Design review of an antibody Fv against a Syntrophomonadaceae toxin

The target is a Syntrophomonadaceae toxin, or possibly one domain of it: MADGEVRPRSEVISYLQDIHAKLMLDKINNLIIWPRADRKNERCMEELGLRHNDVADILQSLDEKHYHETVPDFDFPGERLWVFLYQYYEHVLYIKIKLRARVICVSFHGNEYED

The starting Fv, with heavy (HC) and light (LC) chains each numbered sequentially: VH: EVQLVQSGAEVKKPGASVKVSCKASGYTFTYGNMYWVRQAPGQGLEWIGEIDPKHGYTNFNEKFKSRATLTVDTSTSTAYLELSSLRSEDTAVYYCARGGLLEYWGQGTLVTVSS VL: DIQMTQSPSSLSASVGDRVTITCKASQNVYASLAWFQQKPGKAPKGLIYSADELQSGVPSRFSGSGSGTDFTLTISSLQPEDFATYYCQQFYSIETTFGQGTKVEIK

In silico complex, binder last:
Amino acid sequence: MADGEVRPRSEVISYLQDIHAKLMLDKINNLIIWPRADRKNERCMEELGLRHNDVADILQSLDEKHYHETVPDFDFPGERLWVFLYQYYEHVLYIKIKLRARVICVSFHGNEYED
Amino acid sequence: EVQLVQSGAEVKKPGASVKVSCKASGYTFTYGNMYWVRQAPGQGLEWIGEIDPKHGYTNFNEKFKSRATLTVDTSTSTAYLELSSLRSEDTAVYYCARGGLLEYWGQGTLVTVSS
Amino acid sequence: DIQMTQSPSSLSASVGDRVTITCKASQNVYASLAWFQQKPGKAPKGLIYSADELQSGVPSRFSGSGSGTDFTLTISSLQPEDFATYYCQQFYSIETTFGQGTKVEIK
Repeated sequence: MADGEVRPRSEVISYLQDIHAKLMLDKINNLIIWPRADRKNERCMEELGLRHNDVADILQSLDEKHYHETVPDFDFPGERLWVFLYQYYEHVLYIKIKLRARVICVSFHGNEYED
Repeated sequence: EVQLVQSGAEVKKPGASVKVSCKASGYTFTYGNMYWVRQAPGQGLEWIGEIDPKHGYTNFNEKFKSRATLTVDTSTSTAYLELSSLRSEDTAVYYCARGGLLEYWGQGTLVTVSS
Repeated sequence: DIQMTQSPSSLSASVGDRVTITCKASQNVYASLAWFQQKPGKAPKGLIYSADELQSGVPSRFSGSGSGTDFTLTISSLQPEDFATYYCQQFYSIETTFGQGTKVEIK
């Protein structure tokens, strides 16, 4: 599967429960905000005045209504990335995460920007 | 109460393997990552790796990746570290710890590697 | 990986002194840094998470500050029970790493 697919609602709920459990134990040490080469995640956080634990709080707020699609991680074959769209004041945030022992937030930026 | 109880001290020859156990109680074993840290006599803390007991994902300090194996037995709520090809430099106290804000550490297991 | 360098390696201080320990990361770790205390023969104990957040049950004389690459643990008025070795740890990368430790001894 090269393109995104939509997973069953029950699978999304279960996945979010796993994410939330990790972050409930430790919002900071169980969350890696990926240092992208293009710095989109960092730039978004700076522009919105968000700290690491604010991102964790947003991830804790995700539910299945925010779910958009699941895509393969081409940089790490066999892994998948879960995409969510989240309304934050006047912004729609494009959020892409995976679970690899810790929660990895690969994308965190405005939806208007190309990922 | 959360407890992590480790197996007893071990004495090994160079080239052998050791398997340290860490039995968890007082929490849902599959929702907390287990990580392993060692401390050589008179030295600092060194992270070995971590395991997600629910999904089996592991991450390793690159130094240990070729020699360390992390496993869990969810039926007994027990995590295991196996370290192979032991050298005298592997003499250390080995700790298991559950990550999170309320971190819980095992009592430590002394592994002595001597000829 | 991200190297964490603490200074000083050791220090001697008297009860009541203000003690400052620094931790420098080889690259930006934002606020993804924790501090631990370890007494001889014991497992480490968490003190500070998210660079400046006090763990539950830790006395208010402990505080953390910094972000990016430069971090500080401060003990505002050293107590007899604070003689220990202190470690920083970064969690920004998958390969989490500790500083080498700072031993605080009584003068």

Every structure and binding outcome here comes from prediction, not measurement.

Trial 1. Mutating HC Asn33 to Leu, HC Tyr57 to Phe, LC Tyr30 to Val and LC Phe91 to Leu is likely a large setback. The variant cannot be placed reliably on the target. In the parent sequence, HC Asn33 hydrogen-bonds to target Lys22 and the Ala101 backbone. Leucine cannot, which may contribute.

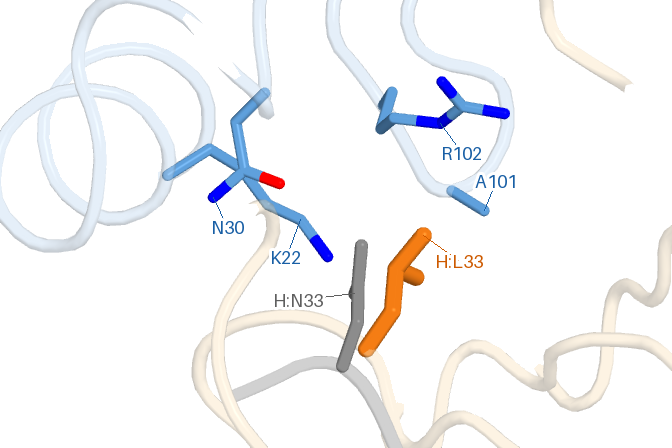
HC Asn33 to Leu, overlaid on the parent pose near target Lys22 and Ala101, with the old side chain gray, the new one orange and target residues blue. Here and below, any dashes link polar atoms that lie close in one sampled model; the text counts only contacts that most of the models share.

Trial 2. Modeled together, HC Asn59 to Ile, HC Gly100 to Phe, LC Asp52 to Lys and LC Tyr92 to Val appear to impair binding severely. No dependable complex emerges. Possible causes include crowding at HC 100 and lost hydrogen bonds, from HC Asn59 to target Arg100 and from LC Tyr92 to the target Ile33 backbone.

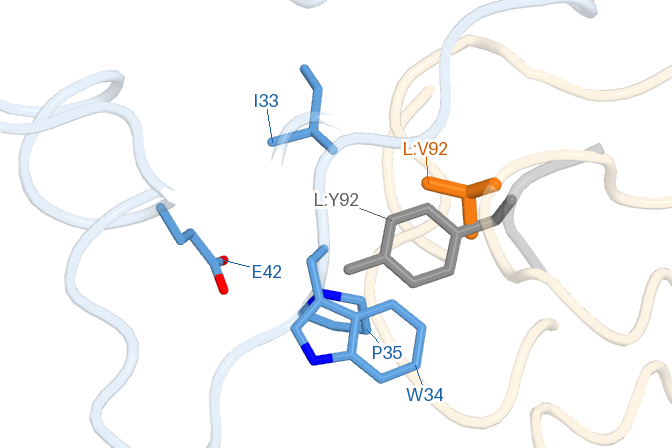
LC Tyr92 to Val beside target Ile33, Trp34 and Pro35.

Trial 3. Here is what HC Tyr57 to Ser, LC Ser32 to Ala and LC Phe91 to Leu do: they raise predicted affinity. Where the tyrosine lies against target Leu99, Arg100 and Ala101, serine keeps the Arg100 contact and hydrogen-bonds to the Ala101 backbone. LC Ala32 gives up a hydrogen bond to target His52, while LC Leu91 preserves the contacts with target Asn29 and Arg102. The new bond may help, but no mutation is isolated. All three enter the parent sequence.

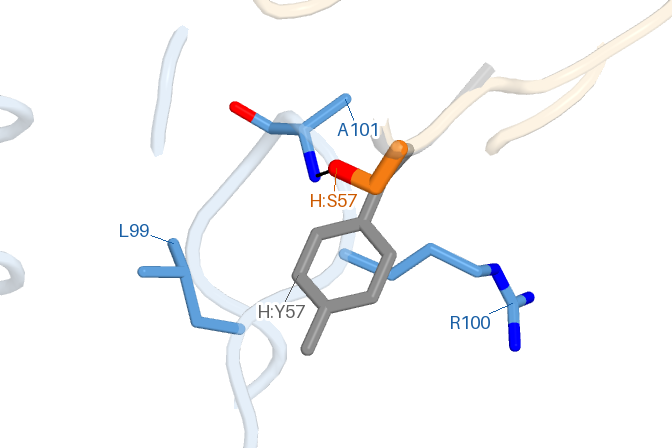
HC Tyr57 to Ser beside target Leu99, Arg100 and Ala101.

Trial 4. The prediction for HC Asn33 to Asp: strongly affinity-reducing. Aspartate cannot donate asparagine's hydrogen bond to the target Ala101 backbone, yet it could pair with target Lys22. With no trustworthy structure, the contacts leave the loss unexplained.

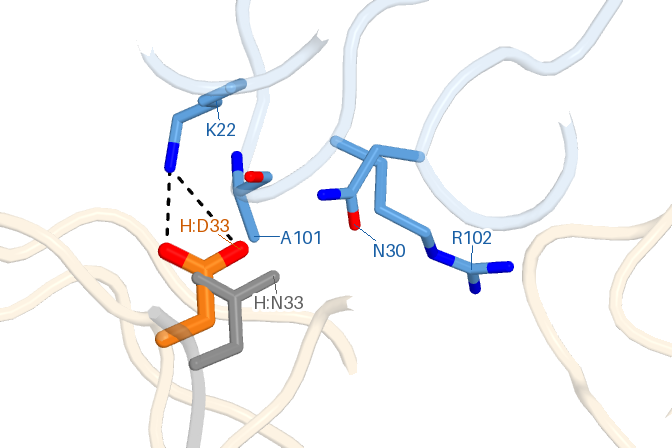
HC Asn33 to Asp near target Lys22 and Ala101.

Trial 5. Combining HC Leu101 to Lys, LC Ser93 to Asn and LC Ile94 to Gly is predicted to be a major setback. The binding mode is unresolved. Glycine removes the LC side chain that rests on target Ile32, Trp34 and Ile104, a plausible cost that cannot be separated from the other mutations.

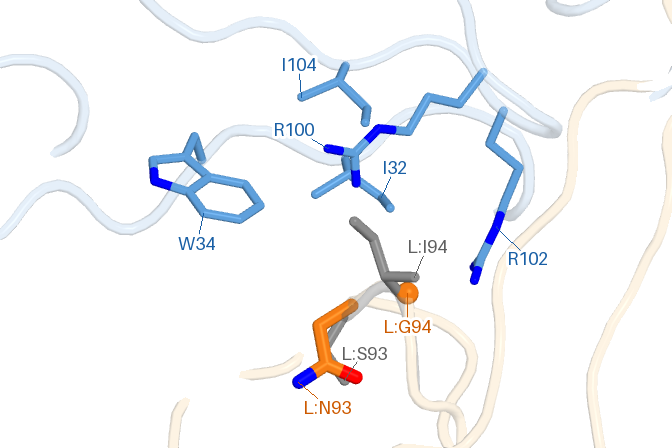
LC Ile94 to Gly and LC Ser93 to Asn near target Ile32, Trp34, Arg102 and Ile104.

Trial 6. The mutation modeled here is LC Ala32 to Val, and it appears to weaken binding greatly. Alanine only grazes target Ile28 and Asn29, whereas valine presses against Ile28 and His52. Added contact brings no benefit, suggesting that this spot suits a small side chain.

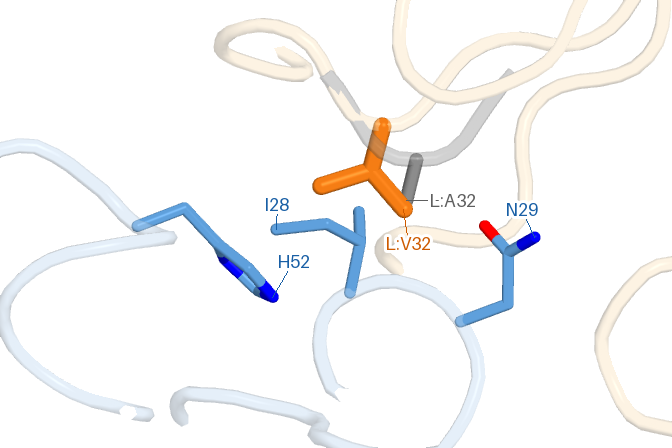
LC Ala32 to Val among target Ile28, Asn29 and His52.

Trial 7. Changing LC Tyr92 to Gln raises this binder's predicted affinity. Glutamine keeps the packing and backbone hydrogen bond at target Ile33 while shedding the ring's contacts with Pro35 and His52. LC Tyr30 also gains contact with target Ile33, and LC Ile94 loses target Ile32. A slimmer polar side chain seems to fit this strand better, and Gln92 joins the parent sequence.

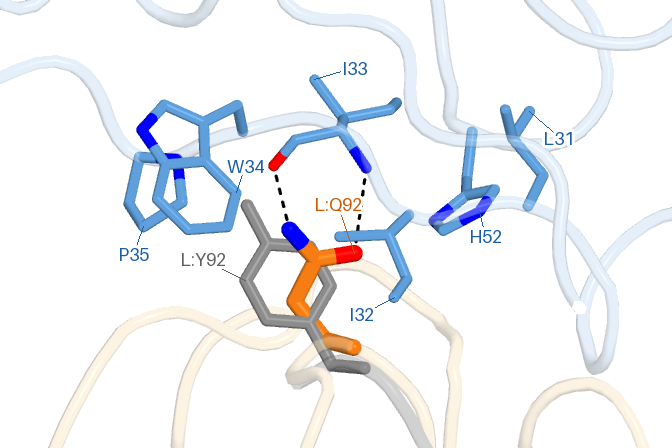
LC Tyr92 to Gln beside target Ile33, Pro35 and His52.

Trial 8. The computed verdict on HC Gly32 to Ala, HC Asp52 to Asn, HC Gly100 to Tyr and LC Leu91 to Asn: sharply affinity-reducing. No convincing pose is found. Neutralizing HC Asp52 removes its salt bridge to target Lys22, and tyrosine may not fit where HC Gly100 skims target Leu25, Asp26 and Asn29.

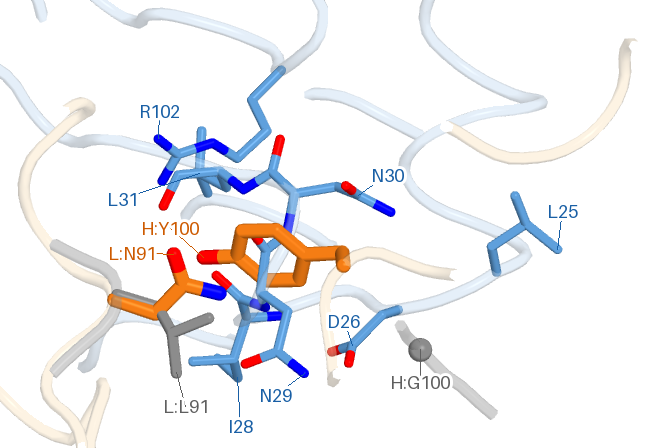
HC Gly100 to Tyr and LC Leu91 to Asn, overlaid on the parent pose near target Leu25, Asp26, Asn29 and Arg102.

Trial 9. Mutating HC Asn59 to Gly, HC Gly100 to Gln and LC Ser50 to Gly is likely a large step backward. The complex is too uncertain to read. The new glycines delete side chains that meet target Arg100 and Ile28, and HC 100 again grows. Any of these could be responsible.

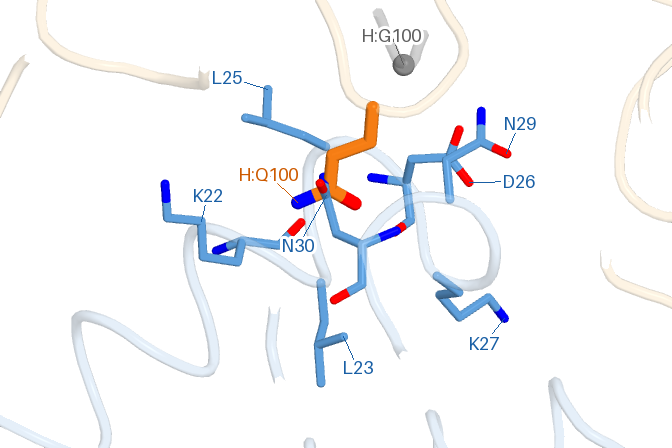
HC Gly100 to Gln, overlaid on the parent pose near target Leu25, Asp26 and Asn29.

Trial 10. As modeled, LC Ala31 to Tyr, LC Ser50 to Asp and LC Ser93 to Ile appear to impair binding badly. No reliable arrangement results. LC Ala31 and Ser50 both sit by target Ile28, so added bulk or charge beside that hydrophobic residue may be unwelcome.

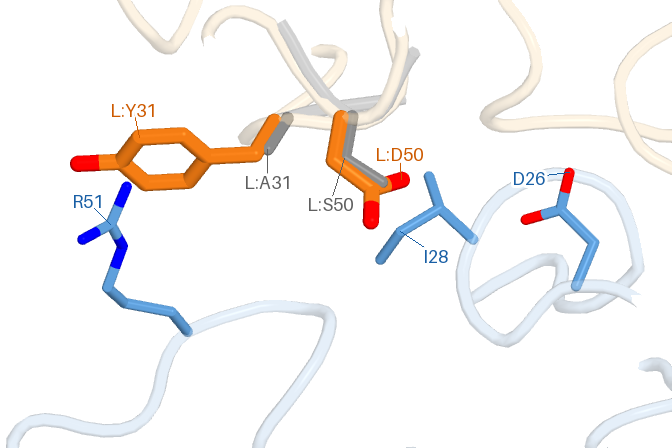
LC Ser50 to Asp and LC Ala31 to Tyr, overlaid on the parent pose near target Asp26, Ile28 and Arg51.

Trial 11. Here is what LC Ile94 to Gln does: it lowers predicted affinity. Its backbone still bonds to target Arg102, and its side chain still meets Ile104 but trades Trp34 for Ile32. HC Asn59 also loses a hydrogen bond to target Arg100. A polar amide probably suits this hydrophobic patch less well than isoleucine.

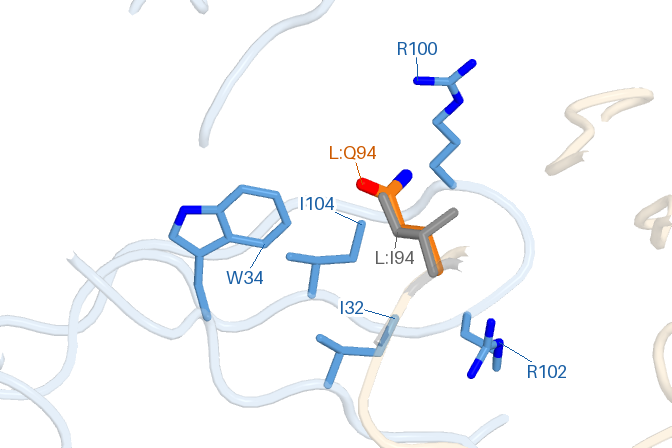
LC Ile94 to Gln near target Ile32, Trp34, Arg102 and Ile104.

Trial 12. The prediction for HC Thr58 to Val, HC Leu101 to Phe and LC Ile94 to Val: heavily affinity-reducing. The variant's placement is uncertain. Phenylalanine may fit poorly where leucine meets target Leu25, or the shorter valine may cover target Trp34 and Ile104 less fully.

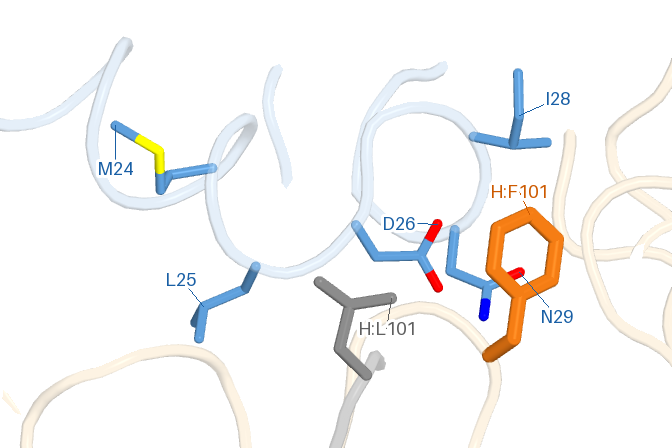
HC Leu101 to Phe, overlaid on the parent pose near target Leu25 and Asp26.

Trial 13. LC Gln92 to Ile is expected to be a large setback. There is no credible pose to inspect, but isoleucine cannot make glutamine's hydrogen bond to the target Ile33 backbone. It also branches close to its own backbone, a shape that may sit badly against this strand.

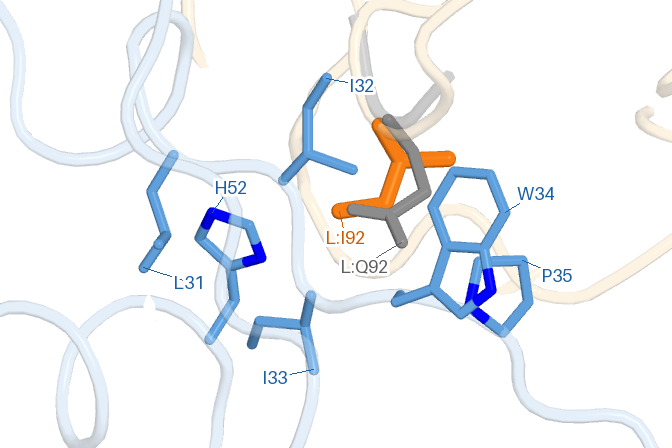
LC Gln92 to Ile beside target Ile32, Ile33 and Trp34.

Trial 14. This trial models HC Asp52 to Lys, HC Leu101 to Met and LC Ile94 to Glu, which appear to weaken binding drastically. The docking is unresolved, but charge is a reasonable suspect. Lysine replaces an acidic partner of target Lys22, and glutamate puts a charge beside hydrophobic target Trp34 and Ile104.

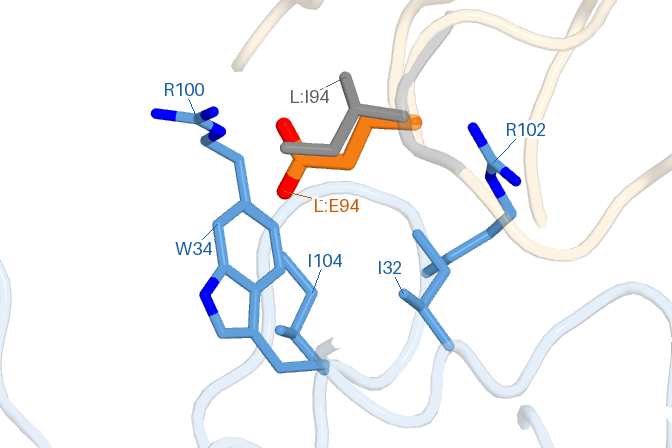
LC Ile94 to Glu, overlaid on the parent pose near target Trp34, Arg102 and Ile104.

Trial 15. Together, HC Tyr35 to Leu, HC Leu101 to Ile, LC Gln92 to Met and LC Thr96 to Val keep predicted affinity about unchanged. HC 101 shifts its packing and backbone hydrogen bond from target Leu25 to Asp26. LC Met92 loses the bond to the target Ile33 backbone but lies against Ile32, Ile33 and His52, so packing by an unbranched side chain may compensate. The parent sequence stays as it is.

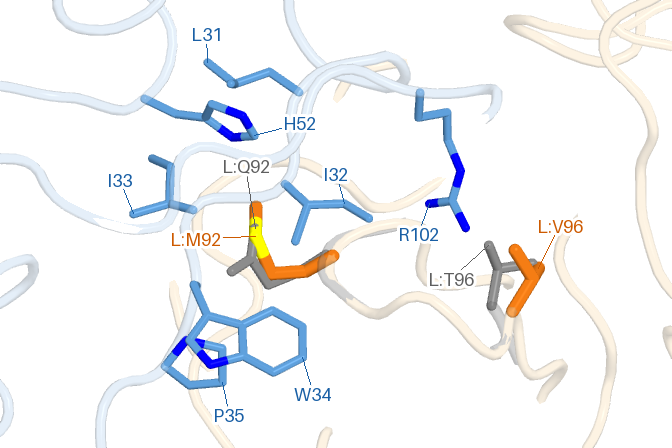
LC Gln92 to Met and LC Thr96 to Val near target Ile32, Ile33, His52 and Arg102.

Trial 16. The computed verdict on HC Tyr31 to Gly, HC Asn33 to Asp, HC Leu101 to Lys and LC Ala31 to Gln: affinity-enhancing. HC Asp33 exchanges asparagine's hydrogen bonds for a salt bridge to target Lys22. HC 101 moves from target Leu25 to lie against acidic Asp26, LC Gln31 settles on target Ile28, and HC Gly31 gives up packing against target Ala21 and Leu25. Hydrogen bonds appear from HC Tyr35 to target Arg102 and from the HC Gly100 backbone to target Asn29, while HC Ser57 loses target Arg100. Since Asp33 fares badly alone and Lys101 belongs to a losing set in trial 5, the gain seems to depend on the combination. All four are carried forward.

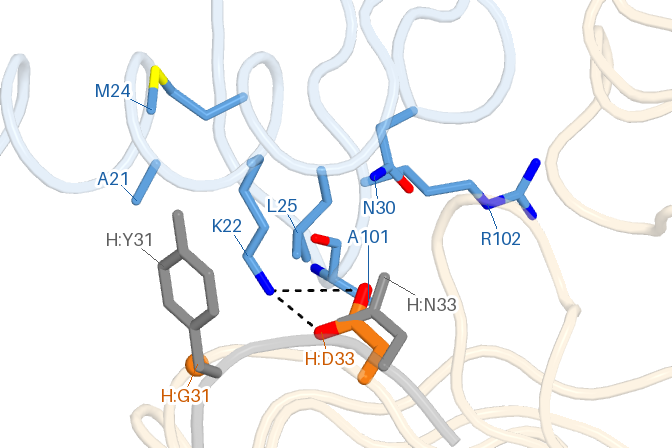
HC Asn33 to Asp and HC Tyr31 to Gly near target Ala21, Lys22, Leu25 and Ala101.

The best design combines trials 3, 7 and 16 and is predicted to bind far better than the start, with a confidently modeled interface: VH: EVQLVQSGAEVKKPGASVKVSCKASGYTFTGGDMYWVRQAPGQGLEWIGEIDPKHGSTNFNEKFKSRATLTVDTSTSTAYLELSSLRSEDTAVYYCARGGKLEYWGQGTLVTVSS VL: DIQMTQSPSSLSASVGDRVTITCKASQNVYQALAWFQQKPGKAPKGLIYSADELQSGVPSRFSGSGSGTDFTLTISSLQPEDFATYYCQQLQSIETTFGQGTKVEIK

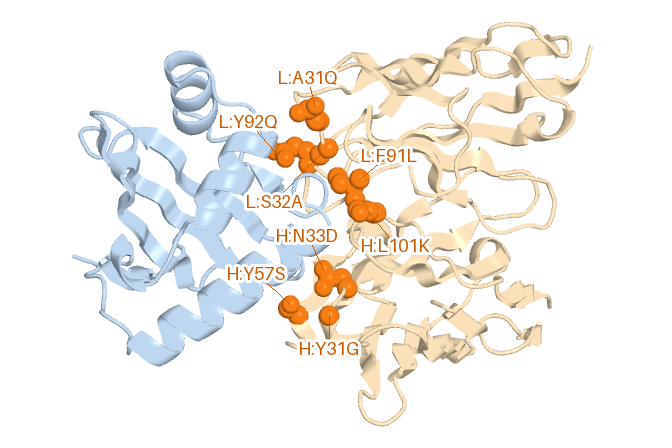
The whole final complex, with the target pale blue, the binder pale orange and side chains that differ from the start as orange spheres.

The predictions favor a polar, charge-matched HC surface. HC Asp33 and Asp52 pair with target Lys22, HC Glu50 and Tyr35 engage target Arg102, and HC Lys54 and His55 meet target Asp18. Compact hydrogen-bonding residues, HC Ser57 and Asn59, line the target's Arg100–Ala101 loop. HC Asp33 and Lys101 are supported only as a set with HC Gly31 and LC Gln31.

On the LC, they favor keeping the backbone bonds from positions 91, 93 and 94 to target Arg102. Hydrophobic LC Ile94 suits target Trp34 and Ile104, and a flexible side chain such as LC Gln92 suits target Ile33.

Single mutations argue against valine at LC 32, isoleucine at LC 92 and glutamine at LC 94. Enlarging HC Gly100 or replacing HC Asp52 or Asn59 also looks risky, though that evidence comes only from combined mutations.